Substitutions in a nanobody against an ArsR family regulator

The target is an ArsR family transcriptional regulator from Candidatus Micrarchaeota: MGRQANNQGEHKWRHLRVLVKPQNQAIIHLLSDGKPRMPVEICRELKEFPKATLYIAMRELVMKKILIPKIIVEKGKKRKTLTDILGYTLDPDVSELIKLLNEADKLAENISMR

The starting nanobody, numbered sequentially like the target: QVQLQESGGGLVQAGGSLRLSCAASGRTDSIESVGWFRQAPGKEREFVATVMVFFDDTVYADFVKGRFTLSRDNAKNMVYLQMNSLKPEDTAVYYCGAKDMDSTSPYINKFDYWGQGTQVTVSS

The predicted pose of the binder on its target:
């Protein structure tokens, strides 16, 4: 369905719902260092969540294009095929989105403390 | 515990097309990615394309530039590489590789299972 000029019946910020789930935030935070990780590596590093929860979260983030597959050359070495790493990373625009959300969350916290 | 068998290689003129197939058998439920690599004489094996099995994402090497398309048939445990607009520099032995989700190596050329390879020769 194409974008409609009248989208008044849908909840605003619906595209942001995925970003407030704790498991999704944890995955995003882990990947903020720019290092590609395979799903098994993400599960190993985020043991506070059940593996099934993390796979559901990763699939949602991939469907929303927040996680993207990438190959990088290992930093600090001349290119050799032995140094290429395959994994999921964050879309480059996600960092700016997260910054804006953190600013909004701080404001909301200040309001609630009144 | 996983066997990979390539097919579809051969001799083709520049500008032509070939479709490579990779049949996977054995304990395939632990595989997290399946991909294609190639090796020309006197050169290192280089990455061509892979599919990351859990989410069906594909990644291509830069030199592919839209000429090759990787696809998967889950029901048949088949991965295909459709190669179009072939050039003489595409001449190489093409290998199917698979990475187990228990692998400890992050490196793309350290896949756990490999086929024997299929020759692709592109004449001008």
């Amino acid at each position: 369905m194409g974008r409609q000029a009248n989208n008044q019946g849908e909840h605003k910020w619906r595209h942001l719902r995925v970003l407030v789930k704790p498991q999704n935030q944890a995955i995003i935070h882990l990947l903020s260092d720019g290092k590609p990780r395979m799903p098994v590596e993400i599960c190993r590093e985020l043991k506070e969540f059940p593996k099934a929860t993390l796979y559901i979260a990763m699939r949602e983030l991939v469907m929303k294009k927040i996680l993207i597959p990438k190959i990088i050359v290992e930093k600090g070495k001349k290119r050799k095929t032995l140094t290429d790493i395959l994994g999921y990373t964050l879309d480059p625009d996600v960092s700016e989105l997260i910054k804006l959300l953190n600013e909004a969350d701080k404001l909301a916290e200040n309001i609630s403390m009144r | 515990q996983v066997q990979l068998q390539e097919s579809g290689g051969g001799l083709v003129q520049a500008g032509g097309s070939l479709r490579l197939s990779c049949a996977a058998s054995g304990r395939t439920d632990s595989i997290e990615s399946v991909g294609w690599f190639r090796q020309a004489p006197g050169k290192e094996r280089e990455f061509v394309a892979t599919v990351m099995v859990f989410f069906d994402d594909t990644v291509y090497a830069d030199f592919v530039k839209g000429r090759f398309t990787l696809s998967r048939d889950n029901a048949k445990n088949m991965v295909y590489l459709q190669m179009n607009s072939l050039k003489p520099e595409d001449t190489a032995v093409y290998y199917c590789g698979a990475k187990d989700m228990d692998s400890t190596s992050p490196y793309i050329n350290k896949f756990d299972y490999w086929g024997q390879g299929t020759q692709v020769t592109v004449s001008s």

All structures and binding effects here are computed predictions, not laboratory measurements.

Q: Are leucine in place of Asp57 and valine in place of Thr58, both in the binder's CDR2, neutral for binding?

A: No, they are predicted to be very detrimental, and the starting nanobody remains the working design. Asp57 rests against target Pro69 and hydrogen-bonds to target Tyr88, while Thr58 only grazes Pro69. The variant cannot be placed reliably, but leucine's side chain cannot form that hydrogen bond, which may contribute.

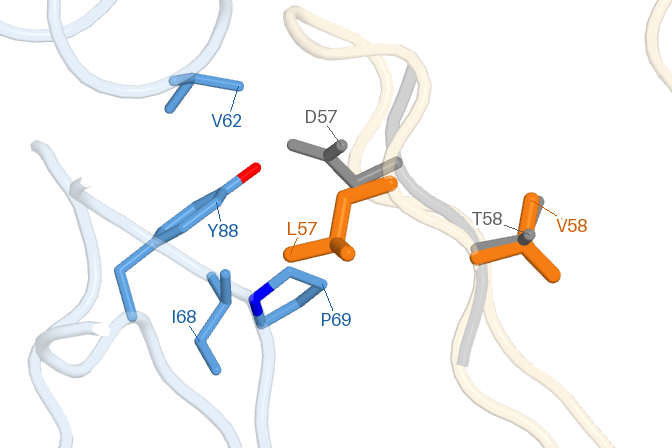
Binder Leu57 and Val58 overlaid on the earlier pose near target Pro69 and Tyr88, with old side chains gray, new ones orange and target residues blue. In every panel, a dashed line is a polar contact in that particular model; the description keeps to bonds found in a majority of the models.

Q: True or false: with isoleucine in place of Asp57 and asparagine in place of CDR3's Ile108, the binder no longer binds as well as the working design.

A: True, it is predicted to bind far less well, with no dependable pose. Position 57 again loses its polar group. Ile108 lies against target Asp84 and Leu86 and pairs its backbone with Asp84. Asparagine could keep a backbone bond, but plausibly makes a poor neighbor for leucine.

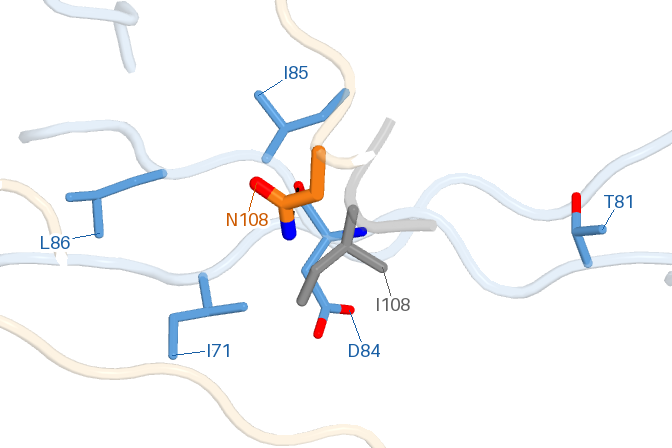
Binder Asn108 with target Ile71, Asp84 and Leu86.

Q: Do valine in place of Phe54 and arginine in place of Phe55 reduce the binder's affinity?

A: Yes, predicted affinity falls sharply. In CDR2, Phe54 leans on the target's Tyr55, and Phe55 sits among target Pro39, Met58, Arg59, Val62 and Tyr88. The variant's placement is uncertain, though arginine would bring positive charge into a largely nonpolar patch beside Arg59.

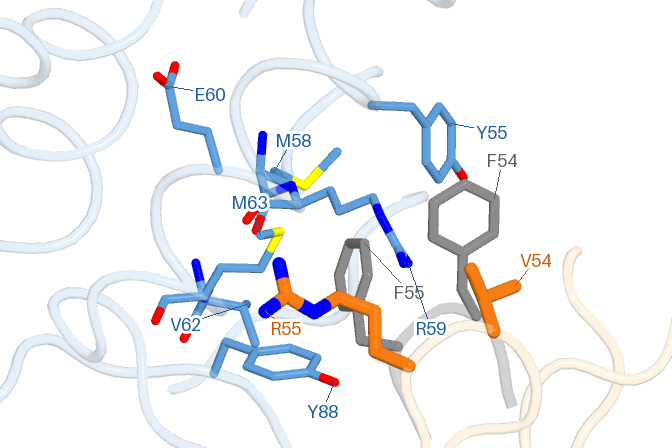
Binder Val54 and Arg55 overlaid on the earlier pose near target Tyr55, Met58 and Arg59.

Q: Would lysine in place of Met52, with leucine in place of Asn109, improve, impair or maintain binding?

A: The prediction is a severe impairment. Met52, in CDR2, touches target Met38, Pro69, Leu86, Gly87 and Tyr88, while Asn109, in CDR3, meets target Leu82. No convincing pose emerges. Burying lysine's charge could be costly, but the two substitutions cannot be judged separately.

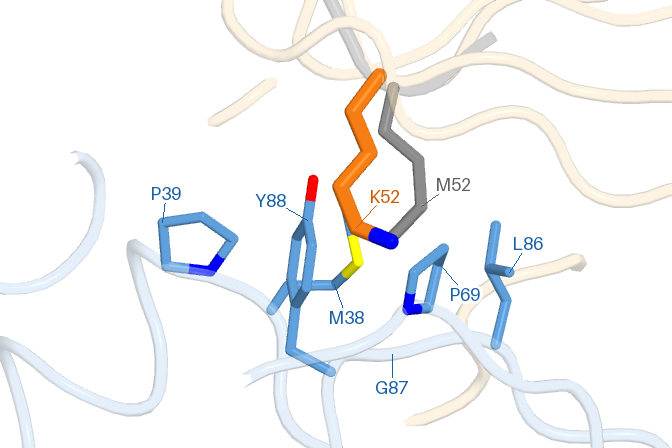
Binder Lys52 overlaid on the earlier pose near target Met38, Leu86 and Tyr88.

Q: Would you expect isoleucine in place of Asp102 and glycine in place of Tyr107 to loosen the binder's hold?

A: Yes, the modelled hold loosens greatly and the pose becomes uncertain. Of these CDR3 residues, Asp102 merely brushes target Arg44, whereas Tyr107 hydrogen-bonds to target Glu74 and covers Leu82, Thr83 and Ile85. Glycine removes that whole side chain and may also make the loop floppier.

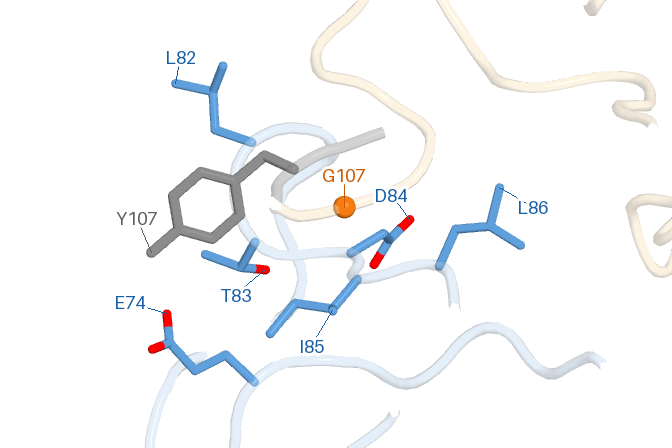
Binder Gly107 overlaid on the earlier pose near target Glu74, Thr83 and Ile85.

Q: Is glutamine in place of Met52, together with isoleucine in place of Tyr107, a neutral change?

A: No, it is computed to be highly detrimental. Glutamine puts a polar tip on a methionine-length chain near target Leu86, and isoleucine lacks the ring and hydroxyl with which Tyr107 reaches target Glu74. Without a trustworthy pose, either could be responsible.

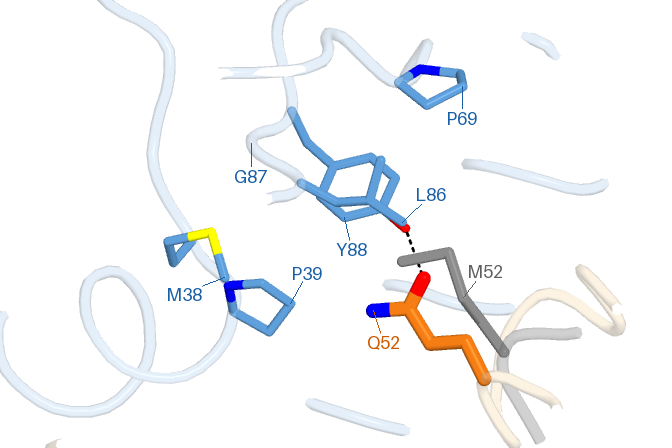
Binder Gln52 with target Met38, Pro69, Leu86 and Tyr88.

Q: True or false: tyrosine in place of Phe55 and arginine in place of Tyr107 leave the binder binding less well.

A: True, and by a wide predicted margin. The added hydroxyl at binder position 55 needs room and a partner near target Met58 and Val62. Arginine might in principle pair with target Glu74, but no reliable pose supports that idea.

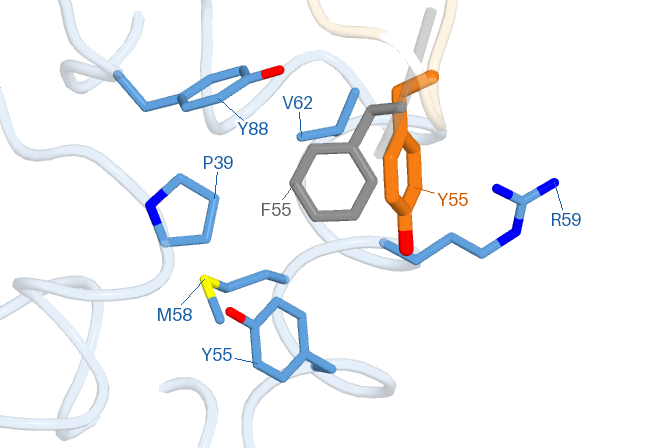
Binder Tyr55 overlaid on the earlier pose near target Met58, Val62 and Tyr88.

Q: Do phenylalanine in place of Met52 and serine in place of Asp57 reduce affinity?

A: Yes, predicted affinity drops, though less drastically than in the earlier variants. Both binder positions border target Pro69 and Tyr88. Serine can still hydrogen-bond, while a rigid ring may not fit where flexible methionine does. The variant's new contacts cannot be determined.

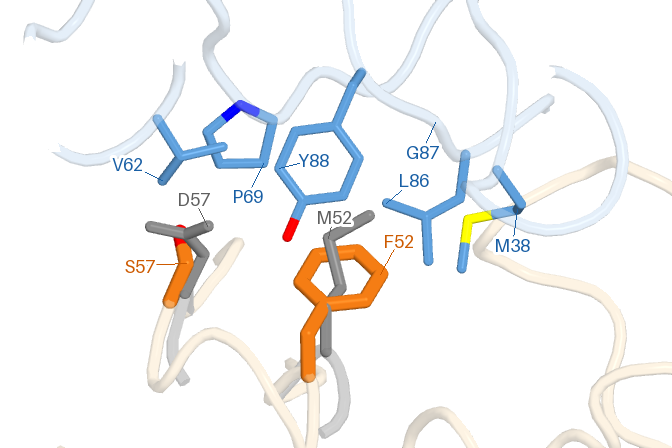
Binder Phe52 and Ser57 overlaid on the earlier pose near target Pro69, Leu86 and Tyr88.

Q: Would leucine in place of Phe55, with serine in place of Asp57, improve, impair or maintain binding?

A: It likely improves binding, according to the prediction, and this variant becomes the working design. Leu55 keeps phenylalanine's target neighbors, Pro39, Met58, Arg59, Val62 and Tyr88. Ser57 keeps the contact with Pro69 and the hydrogen bond to Tyr88. Unchanged contacts do not explain the gain, although smaller side chains may fit more comfortably. Serine's presence here suggests that Phe52 was the liability in the previous variant.

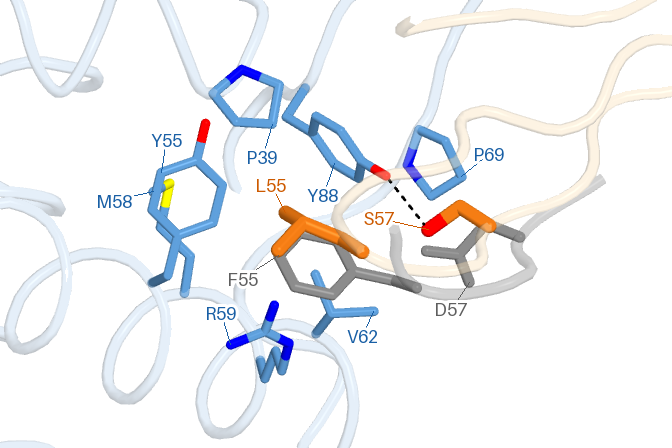
Binder Leu55 and Ser57 with target Met58, Val62, Pro69 and Tyr88.

Q: Would you expect isoleucine in place of CDR1's Glu32 and histidine in place of Tyr107 to loosen the hold?

A: Yes, it is predicted to loosen markedly, with no settled pose. Glu32 touches target Met38, and isoleucine strips away its charge. Histidine keeps a ring at binder position 107 but is shorter, so it may not span target Glu74, Thr83 and Ile85 as tyrosine does.

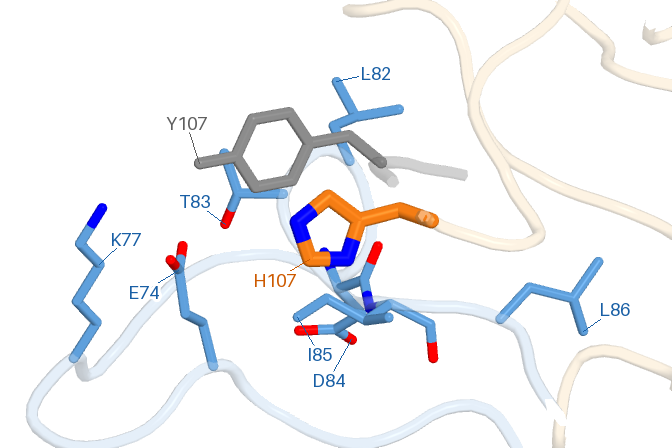
Binder His107 overlaid on the earlier pose near target Glu74, Thr83 and Ile85.

Q: Are methionine in place of Leu55 and leucine in place of Met101 neutral for binding?

A: No, the computed loss is large. Leu55 occupies the patch around target Met58 and Tyr88, and Met101, in CDR3, touches target Val40. Both substitutions preserve nonpolar character, so shape may matter, but the pose is too uncertain to show how.

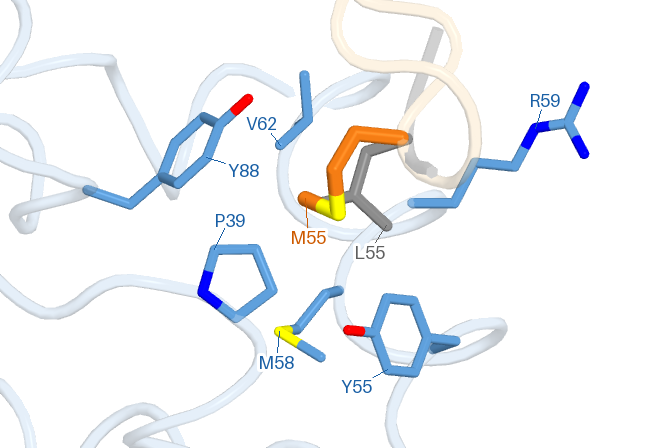
Binder Met55 with target Pro39, Met58 and Tyr88.

Q: True or false: with asparagine in place of both Ser33 and Met52, the binder no longer binds as well as the working design.

A: False; it is predicted to bind better, and both substitutions join the working design. Ser33, in CDR1, skims target Met38 and Leu86, and Asn33 skims only Leu86. Asn52 gives up methionine's broad contact, only brushing target Pro39 and Tyr88.

Elsewhere, binder Glu32 moves from target Met38 to Pro39 and Tyr55, gaining a hydrogen bond to that tyrosine. Binder Thr50 loses target Leu86, and binder Leu55 loses Pro39. Perhaps a shorter residue at 52 lets the loops resettle, which would fit the losses with the larger lysine, glutamine and phenylalanine. Neither asparagine is tested alone, however.

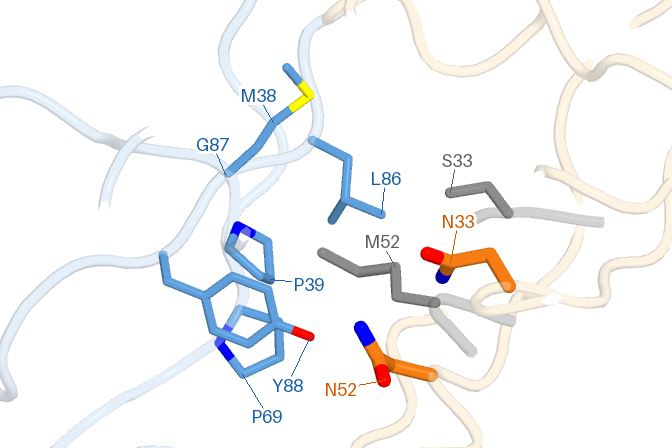
Binder Asn33 and Asn52 with target Met38, Pro39, Leu86 and Tyr88.

Q: Do phenylalanine in place of Leu55 and serine in place of Pro106 reduce affinity?

A: Yes, they reduce it in the prediction, and the working design stands. Leu55 now touches target Tyr55, Met58, Arg59 and Tyr88, and phenylalanine adds Pro39 and Val62. In CDR3, Ser106 keeps the backbone hydrogen bond to target Leu86 and gains a bond to Glu41, but loses proline's contact with Met38 and Ile85. Binder Lys99 picks up Met38. The new contacts may not repay the loss of proline's nonpolar surface and rigidity.

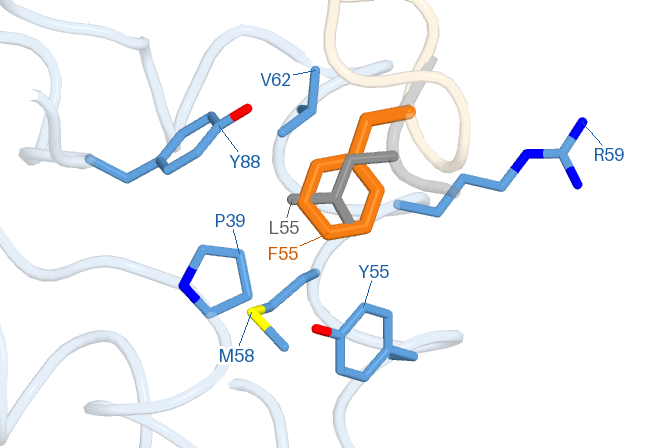
Binder Phe55 with target Pro39, Tyr55, Val62 and Tyr88.

Q: Would isoleucine in place of Glu32, with aspartate in place of Tyr107, improve, impair or maintain binding?

A: It is expected to impair binding badly. Ile32 still touches target Pro39 and Tyr55 but cannot hydrogen-bond to the tyrosine. Tyr107 now covers target Thr83 and Ile85, whereas Asp107 reaches only Thr83. Binder Leu55 also loses target Tyr55. Both the missing bond and the missing ring plausibly cost something.

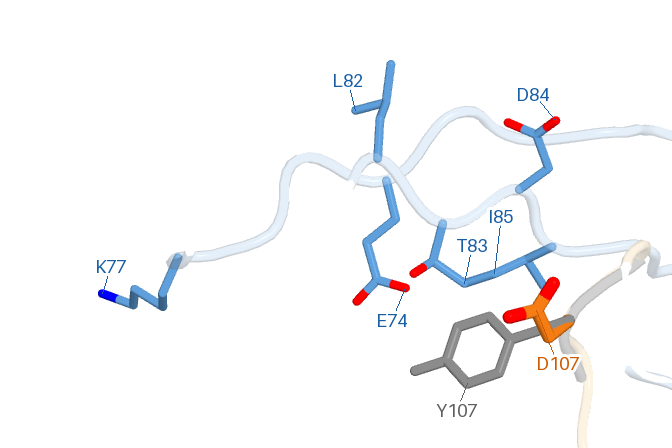
Binder Asp107 with target Glu74, Thr83 and Ile85.

Q: Would you expect tryptophan in place of Glu32 and asparagine in place of Tyr107 to loosen the hold?

A: Yes, the predicted hold is far weaker, and the binder has no clear placement. Tryptophan puts a bulky ring where glutamate bonds to target Tyr55. Asparagine is probably too small and polar to cover target Ile85 as tyrosine does.

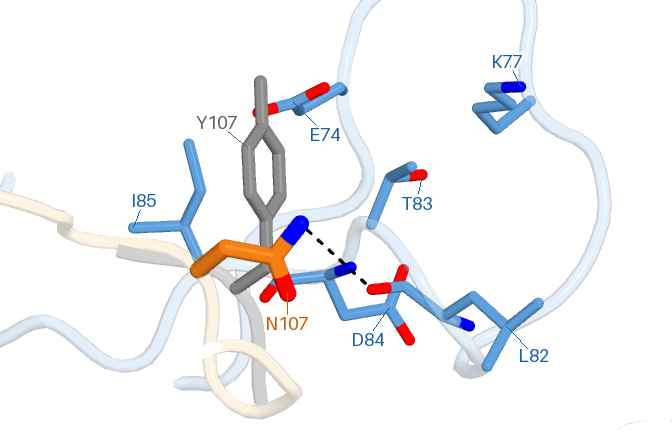
Binder Asn107 with target Leu82, Thr83 and Ile85.

Q: Are valine in place of Phe54 and threonine in place of Leu55 neutral for binding?

A: No, they are modelled as strongly detrimental. Val54 keeps the contact with target Tyr55 and the backbone hydrogen bond to Arg59, and adds Pro39. Thr55 gains target Val62 and a hydrogen bond to Tyr88 but lets go of Tyr55 and Arg59.

Binder Glu32 shifts from target Tyr55 to Val40, bonding to its backbone. Binder Met101 also loses that tyrosine, while Thr50 regains target Leu86. This retreat from the target's Tyr55 may outweigh the gains.

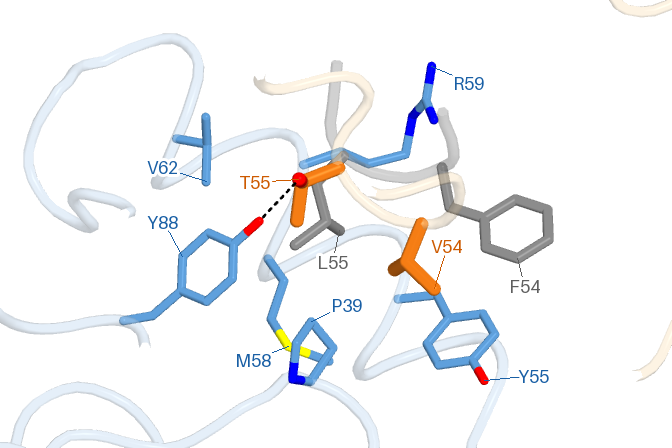
Binder Val54 and Thr55 with target Tyr55, Arg59 and Tyr88.

Q: True or false: with isoleucine in place of Phe54 and tyrosine in place of Leu55, the binder binds less well.

A: True, far less well by prediction. Isoleucine removes the ring lying against the target's Tyr55, and the binder's new tyrosine may crowd target Met58 and Tyr88. With no credible pose, both explanations are tentative.

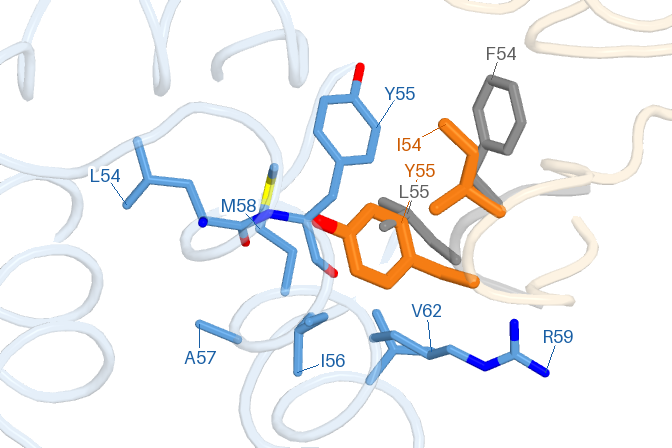
Binder Ile54 and Tyr55 overlaid on the earlier pose near target Tyr55, Met58 and Arg59.

Q: Does methionine in place of both Leu55 and Ile108 reduce affinity?

A: Yes, computed affinity falls steeply. Met55 keeps target Met58 and Tyr88 and gains Pro39, but loses Tyr55 and Arg59. Met108 retains target Asp84 and Leu86, including the backbone bond to Asp84, but loses isoleucine's contact with Ile71. Branched side chains may fill these sites better than a flexible, unbranched one.

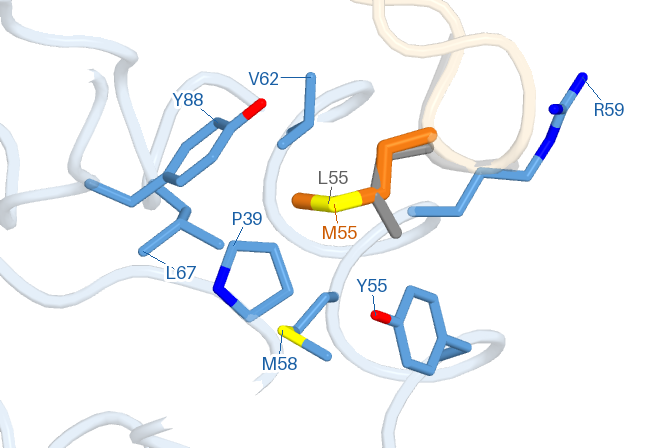
Binder Met55 with target Pro39, Tyr55, Met58 and Tyr88.

Q: Would threonine in place of Leu55, with alanine in place of Pro106, improve, impair or maintain binding?

A: A large impairment is predicted. Thr55 touches target Met58 and Arg59 and hydrogen-bonds to Tyr88, but again loses Tyr55. Ala106 keeps the backbone bond to target Leu86 while losing Met38 and Ile85. Binder Ser57 gains contact with Tyr88, but binder Asp102 loses a salt bridge to target Lys51, and Ile108 loses Ile71. The smaller side chains seem to weaken the fit beyond their own positions.

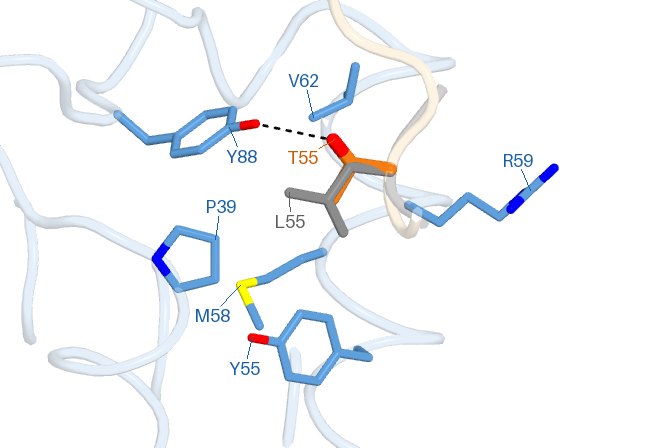
Binder Thr55 with target Tyr55, Met58, Arg59 and Tyr88.

The best design overall carries Asn33, Asn52, Leu55 and Ser57. It is predicted to bind far better than the start, with moderate confidence in its modelled interface: QVQLQESGGGLVQAGGSLRLSCAASGRTDSIENVGWFRQAPGKEREFVATVNVFLDSTVYADFVKGRFTLSRDNAKNMVYLQMNSLKPEDTAVYYCGAKDMDSTSPYINKFDYWGQGTQVTVSS

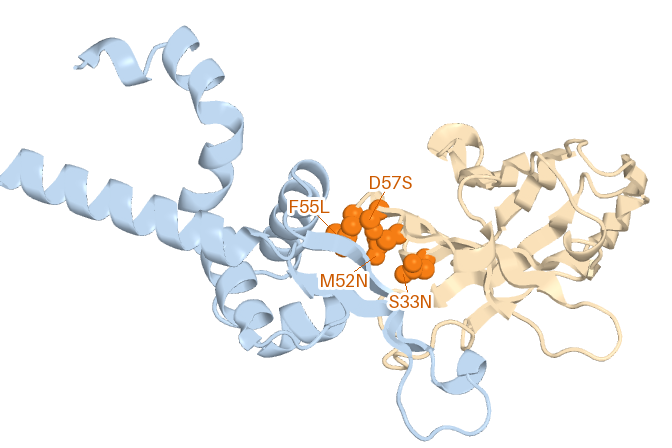
The final complex, with the target pale blue, the binder pale orange and side chains that differ from the start as orange spheres.

What does this target want from a binder? Every variant pairs two substitutions, so preferences at single positions are inferences. Along the target helix bearing Tyr55, Met58 and Arg59, the predictions favor an aromatic ring at binder position 54 and a branched, nonpolar leucine at 55. Binder Glu32 supplies a hydrogen bond to the target's Tyr55, and Met101 adds nonpolar contact. Near target Tyr88, they favor small polar residues: serine at 57 for its hydrogen bond, and asparagine at 52, accompanied by Asn33.

Along the target strand from Asp84 to Leu86, the predictions favor keeping binder Pro106, Tyr107 and Ile108, which combine backbone hydrogen bonds with a rigid ring, an aromatic face and a branched side chain. Binder Phe47 and Val59 cover target Ile71, and salt bridges join binder Asp102 to target Lys51 and binder Glu44 to target Arg79.

The predictions argue against nonpolar residues at binder positions 32 and 57, lysine, glutamine or phenylalanine at 52, charged or polar residues at 55, and replacing the rings at 54, 106 and 107. An added hydrogen bond does not appear to compensate when the surrounding nonpolar fit is lost.